The target is a bacterial 2Fe-2S ferredoxin-type domain-containing protein.

Target sequence: MSKPIIHFVLEDMEVEVPIGSTFQQIVDASGADVTFGCRNGTCGTCRIKIEKGTENISPMEREEKDFLQSIEANSNERLGCQIKILGNCSINYIGL

Starting antibody Fv, with its heavy (H:) and light (L:) chains each numbered sequentially: VH: QVQLVQSGAEVKKPGASVKVSCKASGYIFELDQINWVRQATGQGLEWMGWINPILDIIGYAQKFQGRVTMTRNTSISTAYMELSSLRSEDTAVYYCARSEKINGNHIMAYWGQGTTVTVSS VL: QSVLTQPPSVSAAPGQKVTISCSGSSSDIGFYGVSWYQQLPGTAPKLLIYDNDKRASGIPDRFSGSKSGTSATLGITGLQTGDEADYYCGTRGRRLRRWHVFGGGTKLTVL

Folding the sequences together gives this model.
Amino acid sequence: MSKPIIHFVLEDMEVEVPIGSTFQQIVDASGADVTFGCRNGTCGTCRIKIEKGTENISPMEREEKDFLQSIEANSNERLGCQIKILGNCSINYIGL
Amino acid sequence: QVQLVQSGAEVKKPGASVKVSCKASGYIFELDQINWVRQATGQGLEWMGWINPILDIIGYAQKFQGRVTMTRNTSISTAYMELSSLRSEDTAVYYCARSEKINGNHIMAYWGQGTTVTVSS
Amino acid sequence: QSVLTQPPSVSAAPGQKVTISCSGSSSDIGFYGVSWYQQLPGTAPKLLIYDNDKRASGIPDRFSGSKSGTSATLGITGLQTGDEADYYCGTRGRRLRRWHVFGGGTKLTVL
């Protein structure tokens, strides 16, 4: 079956990835313009907005949910260091 | 020493597909990305895309999106490029090139010898 | 056609100096380092210069590179007949699905 395509909307960059690829791996390989900090979900530097395909992103764990609530993030926002890509999606980097 | 050895010349009819191989040696295949670049006779270089061999993550040039498939077999250190729905303007020499990442850029330090693909009716 | 503009040809006598220019938009050349490739007749391209001004391993210092804004230059001094080749600039574009773009190429003739 075809592999997921992740679209970096601002860069207009499409990257084909295996199902379950971590967002960090995708950014490192593609050179997409995303900054990572702690990489363990405690700083928010890697905050992203899901424009399309939220259902194709790995579920949010409790710690990520708690952090995003503490900064009053919108419902379509995730910590990039905490996600895996399960299907087609479109993403923008927002940071803090 | 780093070497990239490509499969031999191909002659194809319009509408067919071609699959070119690129076997790497002299380095750890998985560490760097493999690019595919083509060159029609008397023309310039045209980048087609890259594959990250360990992660199987691929960026395709927009022109080739939908017609090109890049794959690899890490057990034999080989990358592949398949181009479908061939047309006469696809007649070219196809190169694989190993790139190294420097300051956000991917420089193509090592090139295969090239594979001539001729598309004729 | 080509995103990066190079002169189609240049020529000079043996022993002389030549420069080859490469220009484009800020989104295509103004952000990342520029590389230069030499393609001798019938052979694959060979890396000469990367990151604007750094020579690849084994490249003699008569090959040099520079970049200012959206313009890059390859300089070749002490021209030899063996330098007759096609020369290409390349870089990563910042946007528009351009992980790598090449110039149209410049044919160097040594007279």
């Amino acid at each position: 079956m075809s592999k997921p395509i992740i679209h970096f909307v601002l860069e207009d960059m499409e990257v084909e990835v295996p199902i379950g690829s971590t967002f960090q791996q995708i950014v490192d390989a593609s050179g997409a313009d995303v900054t990572f900090g702690c990489r363990n979900g405690t700083c928010g530097t890697c905050r992203i907005k899901i424009e399309k395909g939220t259902e194709n992103i790995s579920p949010m764990e409790r710690e990520e949910k708690d952090f995003l609530q503490s900064i009053e993030a919108n419902s379509n926002e995730r910590l990039g260091c905490q996600i895996k890509i399960l299907g087609n999606c479109s993403i923008n980097y927002i940071g803090l | 020493q780093v070497q990239l050895v490509q499969s031999g010349a191909e002659v194809k009819k319009p509408g067919a597909s071609v699959k070119v191989s690129c076997k790497a040696s002299g380095y750890i295949f998985e560490l760097d990305q493999i690019n595919w670049v083509r060159q029609a006779t008397g023309q310039g270089l045209e980048w087609m895309g890259w594959i990250n061999p360990i992660l199987d993550i691929i960026g395709y040039a927009q022109k080739f999106q939908g017609r090109v498939t890049m794959t690899r077999n890490t057990s034999i250190s080989t990358a592949y490029m398949e181009l479908s729905s061939l047309r006469s303007e696809d007649t070219a020499v196809y190169y694989c090139a190993r790139s190294e990442k420097i300051n956000g850029n991917h420089i193509m330090a090592y090139w295969g010898q090239g594979t001539t693909v001729t598309v004729s009716s | 056609q080509s995103v990066l503009t190079q002169p189609p040809s240049v020529s000079a006598a043996p022993g002389q100096k030549v420069t080859i220019s490469c220009s484009g938009s800020s989104s295509d050349i103004g952000f990342y380092g520029v590389s230069w490739y030499q393609q001798l007749p019938g052979t694959a391209p060979k890396l000469l210069i990367y990151d604007n001004d750094k020579r690849a391993s084994g490249i003699p210092d008569r090959f040099s590179g520079s970049k200012s804004g959206t313009s890059a230059t390859l300089g070749i001094t002490g021209l030899q007949t063996g330098d007759e080749a096609d020369y290409y600039c390349g870089t990563r574009g910042r946007r528009l699905r351009r992980w790598h773009v090449f110039g149209g190429g410049t044919k160097l003739t040594v007279l």

All structures and binding effects described here were predicted by computation, and none were measured.

The first variant combined H:Leu55→His + L:Arg95→Glu. The leucine, in CDR-H2, had rested against target Gln25, while the arginine, in CDR-L3, had touched target Leu10 and hydrogen-bonded to its backbone. Predicted binding was far weaker than for the starting design, which remained the running best. No reliable binding arrangement emerged. Histidine may have packed less well, or glutamate may have been repelled by the target's acidic Glu11 and Asp12, but the effects could not be separated.

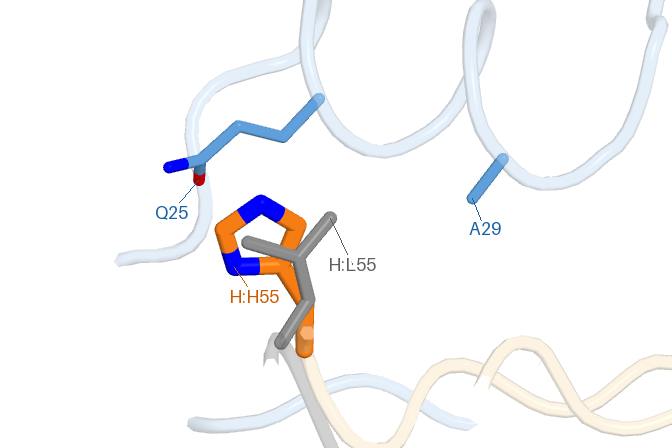
H:Leu55→His is shown near target Gln25 and Ala29, with the old side chain gray, the new one orange and target residues blue. Each close-up shows one of several predicted models, with close polar atoms joined by dashes; the text follows the consensus of the predictions, so the two can differ.

L:Arg97→Tyr replaced a CDR-L3 arginine that formed salt bridges with target Asp12 and Glu14 and lay against the latter. The result was a large predicted loss, and the complex could no longer be modelled with confidence. A rigid, neutral ring probably gave up the charge pairing without supplying suitable polar contacts in exchange.

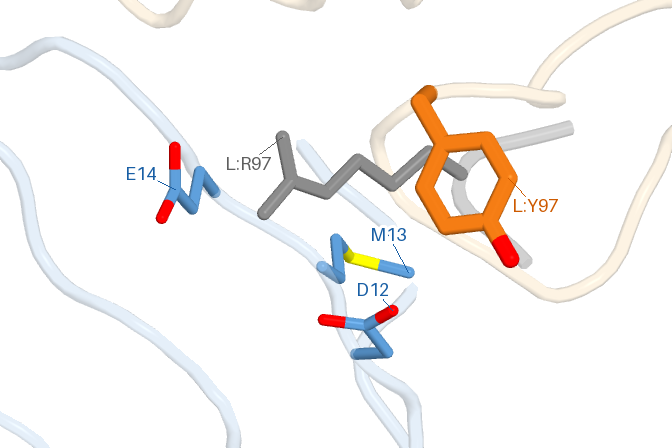
L:Arg97→Tyr appears beside target Asp12, Met13 and Glu14, with the designs superimposed.

In CDR-H2, H:Trp50→His changed a residue that sat against Ala29 and Ser30 of the target helix. This variant greatly underperformed the running best in silico, and its placement was uncertain. The smaller, more polar imidazole likely could not cover the surface that the indole had buried.

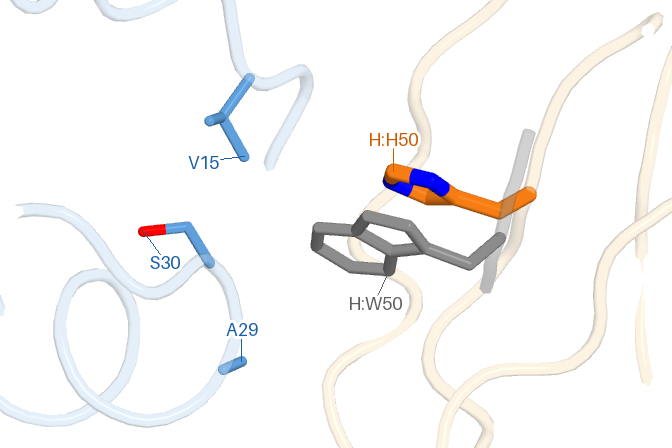
H:Trp50→His is drawn with target Val15, Ala29 and Ser30.

L:Trp99→Pro altered the CDR-L3 tryptophan, which contacted target Met13 and Val15 and hydrogen-bonded to the backbone of Ser30. The mutation was predicted to be severely damaging, leaving no dependable model of the complex. Proline offers little nonpolar surface, cannot donate a hydrogen bond and constrains the loop, any of which could have mattered.

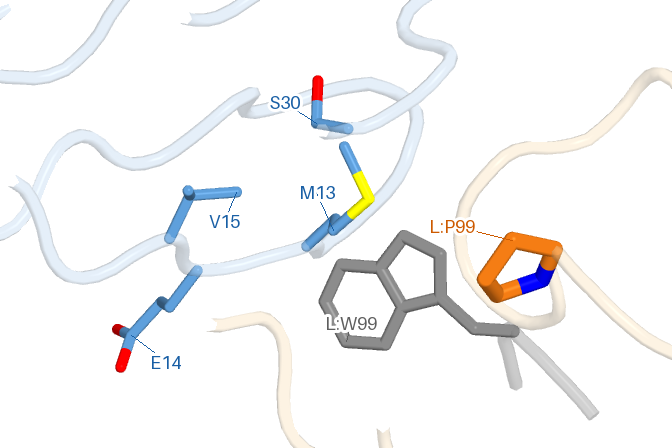
L:Trp99→Pro is shown among target Met13, Glu14, Val15 and Ser30.

Next came H:Ile57→Met, at a CDR-H2 position nestled among target Val17, Gln25, Ile26 and Ala29. It gave a predicted gain and became the running best. Methionine kept these contacts except Ala29. Target Val15 now met H:Trp50 instead of L:Trp99, and L:Arg95 lost its hydrogen bond to target Leu10. A flexible, unbranched side chain may have settled more easily into this largely nonpolar patch.

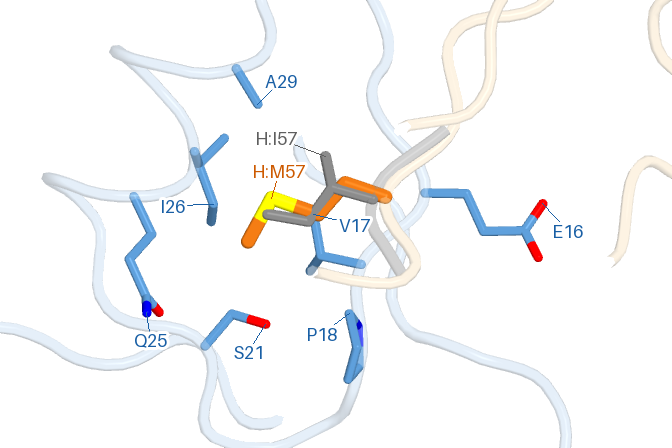
H:Ile57→Met is shown with target residues including Val17, Gln25, Ile26 and Ala29.

On that background, L:Arg97→Asn replaced an arginine that now touched target Asp12 and Glu14, with a salt bridge to Glu14. Predicted binding fell sharply, and no trustworthy arrangement was found. In this setting, the shorter amide apparently did not compensate for removing a positive charge beside the acidic strand.

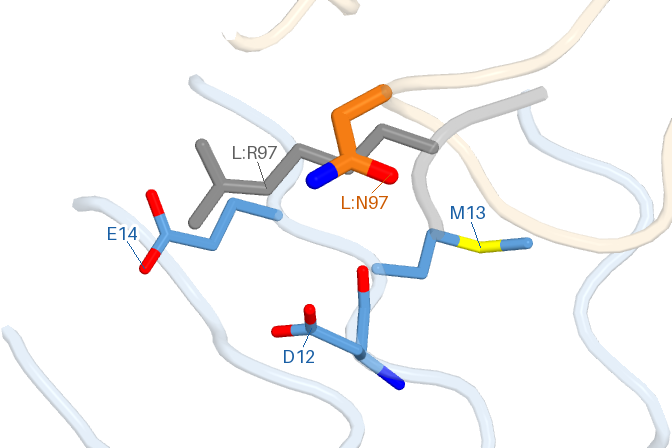
L:Arg97→Asn appears with target Asp12, Met13 and Glu14 in an overlay of the designs.

H:Met57→Leu revisited the methionine lying against target Val17, Gln25 and Ile26. A large predicted loss followed, so methionine stayed. The new contacts could not be established. Since both leucine and isoleucine did worse than methionine, reach and shape seemed to matter beyond hydrophobicity alone.

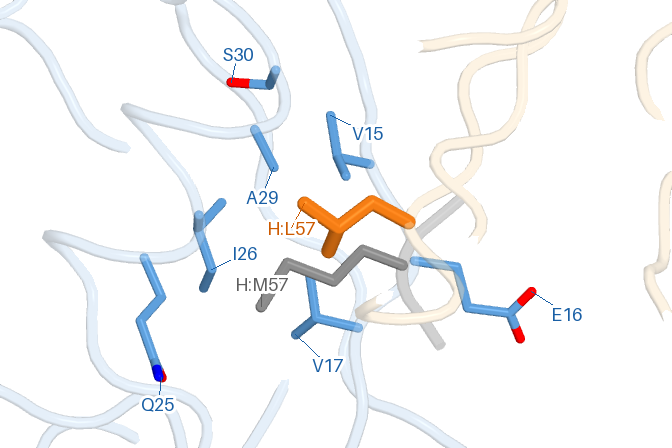
H:Met57→Leu is drawn with target residues including Val15, Val17, Gln25, Ile26 and Ala29.

H:Leu55→Asp changed only the leucine beside target Gln25. The variant underperformed by a wide margin in silico and had no well-defined binding mode. Aspartate probably sacrificed nonpolar contact while bringing negative charge toward a target helix that already carried Asp28.

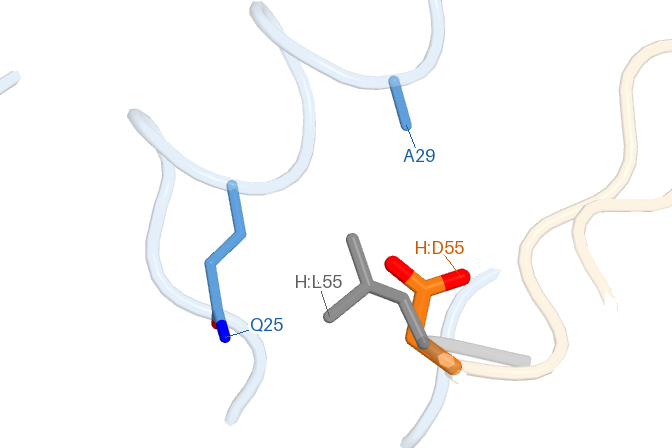
H:Leu55→Asp is shown next to target Gln25 and Ala29.

Another variant paired H:Trp50→Tyr + H:Lys101→Arg. The tryptophan had covered target Val15, Ala29 and Ser30, and the CDR-H3 lysine had engaged target Asp28 through a salt bridge and a hydrogen bond to its backbone. Together they were predicted to be very damaging, and the interface was unresolved. The earlier histidine result made the loss of tryptophan a plausible cause, although arginine's different geometry could also have contributed.

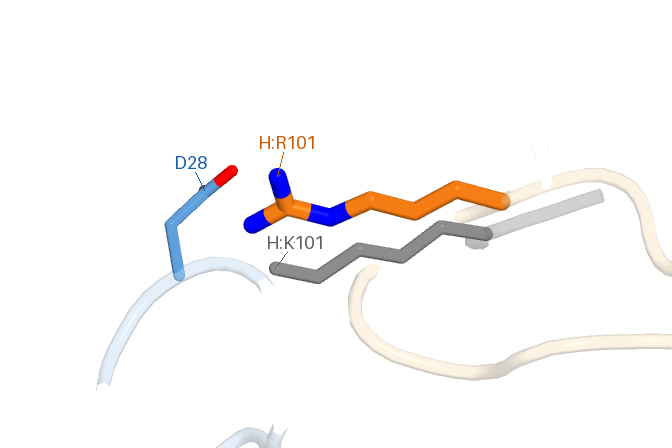
H:Lys101→Arg appears beside target Asp28, with the designs superimposed.

H:Leu31→Thr changed a CDR-H1 residue that had no persistent contact with the target. Predicted binding was stronger, and the mutation was carried forward. Threonine made no lasting contact either, though L:Trp99 regained its contact with target Val15. The contacts did not clearly explain the gain, which may have been an indirect effect on loop shape.

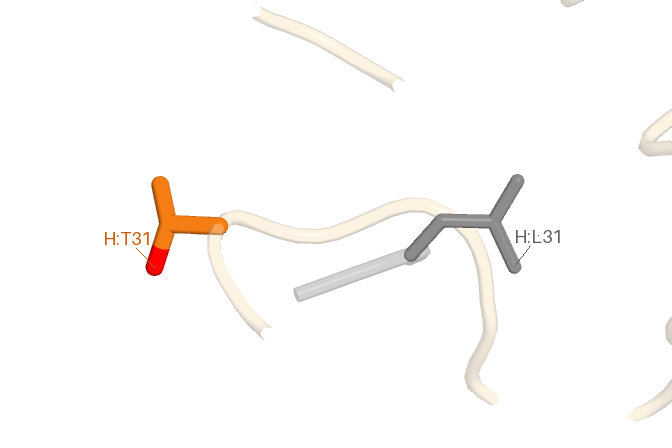
H:Leu31→Thr is shown in an overlay of the designs, with no target residue near enough to draw.

In CDR-L3, L:Leu96→Lys replaced a residue whose backbone hydrogen-bonded to that of target Glu11. The variant outperformed the running best in silico and took its place. The backbone bond persisted and no salt bridge appeared. Longer-range attraction to target Glu11 and Asp12 was a possible reason, but the contacts alone offered none.

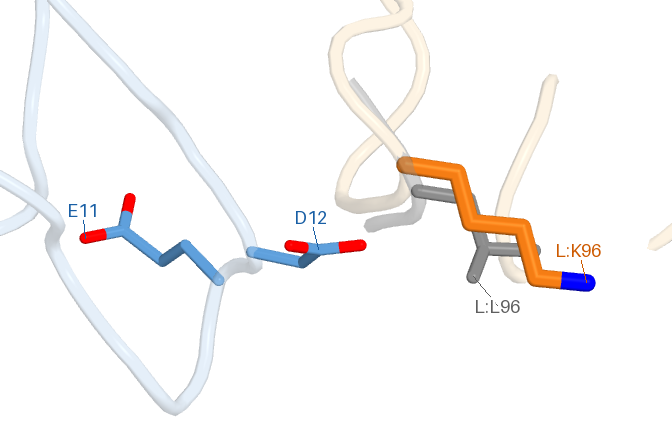
L:Leu96→Lys is drawn alongside target Glu11 and Asp12.

L:Arg92→Lys + L:Arg97→Asn altered the same loop. L:Arg92 had leaned on target Gly31 and hydrogen-bonded to its backbone, while L:Arg97 had a backbone bond with target Asp12 and a salt bridge with Glu14. The pair was predicted to be advantageous, and both mutations were kept.

L:Lys92 retained the Gly31 contacts and added a salt bridge to target Asp33. L:Asn97 retained the Asp12 bond and hydrogen-bonded to the backbone and side chain of target Glu14. Elsewhere, L:Tyr32 bonded to target Asp33, L:Lys96 paired backbones with target Asp12, and L:Trp99 moved its hydrogen bond from the target backbone at Ser30 to Glu14. Asparagine alone had been damaging on an earlier background, so its value probably depended on L:Lys92, the intervening mutations, or both. L:Lys96, for example, may have made the arginine's charge dispensable.

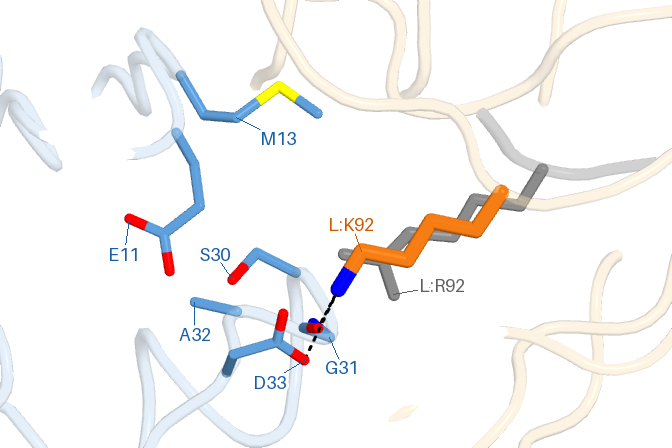
L:Arg92→Lys is shown with target residues including Glu11, Gly31 and Asp33.

L:Tyr32→Lys exchanged the CDR-L1 tyrosine that hydrogen-bonded to target Asp33. It was predicted to be tolerated, with binding about unchanged, and was not adopted. Lysine formed a salt bridge with Asp33, which L:Phe31 now also touched, and L:Arg95 met target Asp12. L:Lys92 gained a salt bridge to target Glu11 but lost its Gly31 hydrogen bond, and L:Arg94 lost its bridge to Asp33. These exchanges apparently cancelled out.

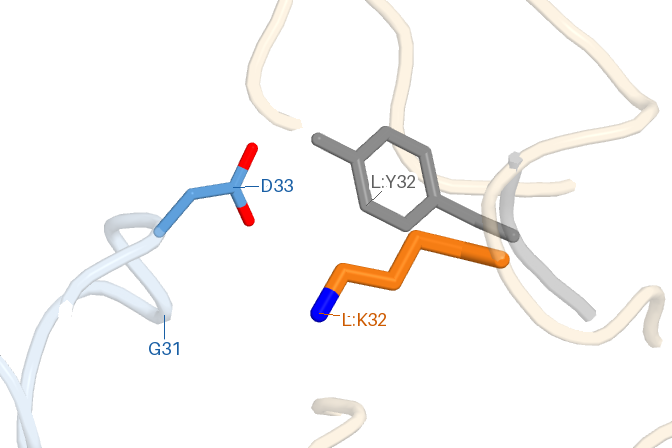
L:Tyr32→Lys appears near target Gly31 and Asp33.

H:Glu30→Asp + H:Gly59→Asp involved a CDR-H1 glutamate without a regular target partner and a CDR-H2 glycine that only grazed target Glu14. The predicted loss was large, and the antibody could not be placed reliably. A new carboxylate near Glu14 could have caused crowding and repulsion, though neither mutation was tested alone.

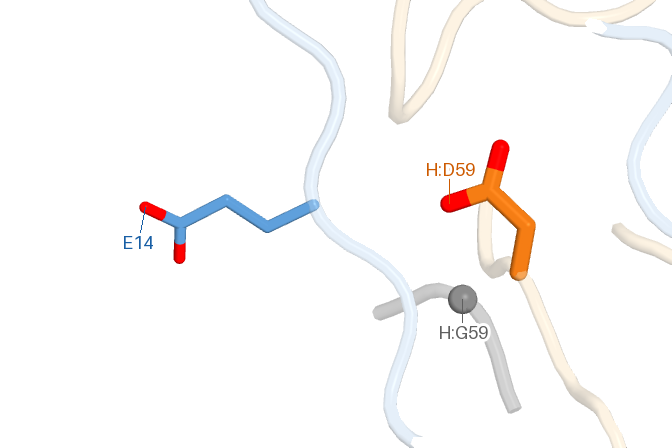
H:Gly59→Asp is drawn with target Glu14.

L:Trp99→Gln replaced a side chain that by now spanned target Met13, Val15, Ser30 and Ala32 and hydrogen-bonded to the Glu14 backbone. Predicted binding was much weaker. Glutamine touched only Met13, which L:Asn97 also reached. Contacts disappeared between H:Asn52 and target Ala29, L:Lys92 and target Asp33, and the backbones of L:Lys96 and target Asp12. The indole likely filled the space between the target's strand and helix, steadying its neighbors.

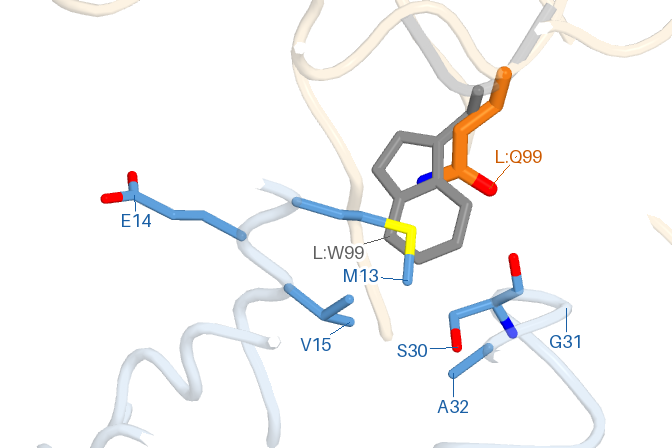
L:Trp99→Gln is shown among target Met13, Glu14, Val15, Ser30, Gly31 and Ala32.

L:Gly93→Asp added a side chain to a CDR-L3 glycine that lightly brushed target Met13. The variant underperformed in silico and was not kept. Aspartate found no stable target partner, and the links from L:Lys92 to target Asp33, L:Lys96 to target Asp12 and L:Asn97 to the target Glu14 side chain were lost. Reduced backbone freedom or added negative charge may have displaced the loop.

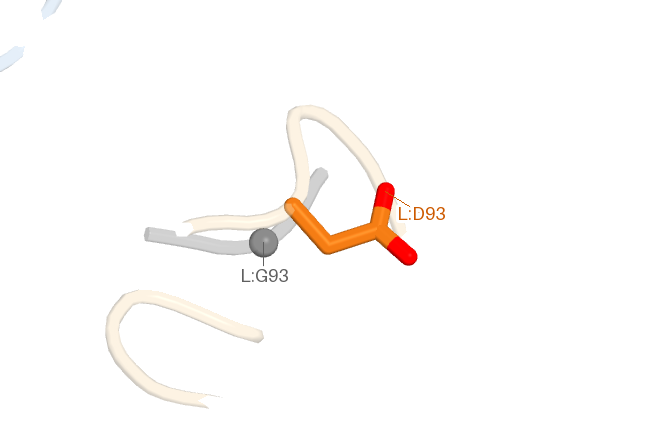
L:Gly93→Asp is shown with no target residue close enough to draw.

The overall best design carried H:Leu31→Thr + H:Ile57→Met + L:Arg92→Lys + L:Leu96→Lys + L:Arg97→Asn. Its predicted binding was far stronger than that of the starting design, and its interface was modelled with confidence.

Final sequence: VH: QVQLVQSGAEVKKPGASVKVSCKASGYIFETDQINWVRQATGQGLEWMGWINPILDMIGYAQKFQGRVTMTRNTSISTAYMELSSLRSEDTAVYYCARSEKINGNHIMAYWGQGTTVTVSS VL: QSVLTQPPSVSAAPGQKVTISCSGSSSDIGFYGVSWYQQLPGTAPKLLIYDNDKRASGIPDRFSGSKSGTSATLGITGLQTGDEADYYCGTKGRRKNRWHVFGGGTKLTVL

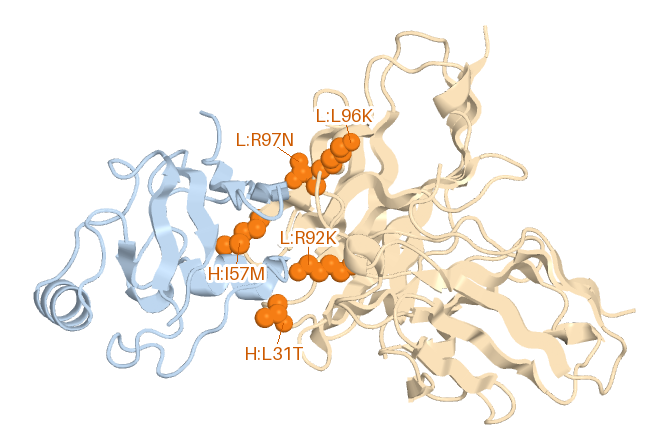
The whole final complex is shown with the target pale blue, the binder pale orange and side chains that differ from the start as orange spheres.

Against this target, the predictions favored nonpolar coverage of the surface between its Asp12–Glu16 strand and Gln25–Ser30 helix. That meant tryptophans at H:50 and L:99, flexible methionine at H:57 and leucine at H:55. Backbone hydrogen bonds held the strand at either end, from H:Ile58 to target Glu16 and from L:Lys96 and L:Asn97 to target Asp12.

Around this core, the favored design supplied complementary charges: H:Lys101 for target Asp28, L:Lys92 and L:Arg94 for target Asp33, and H:Asp56 for target Lys3. Lysine at L:96 and threonine at H:31 were each preferred to leucine. Asparagine at L:97 was favored only in the design that also carried those mutations and L:Lys92.

The predictions argued against shrinking either tryptophan, putting a branched side chain at H:57, or removing the charge at L:97 without other changes. They also disfavored new acidic residues near this acidic surface, directly at H:55 and L:93, and more tentatively at H:59 and L:95, which were changed only in paired mutations.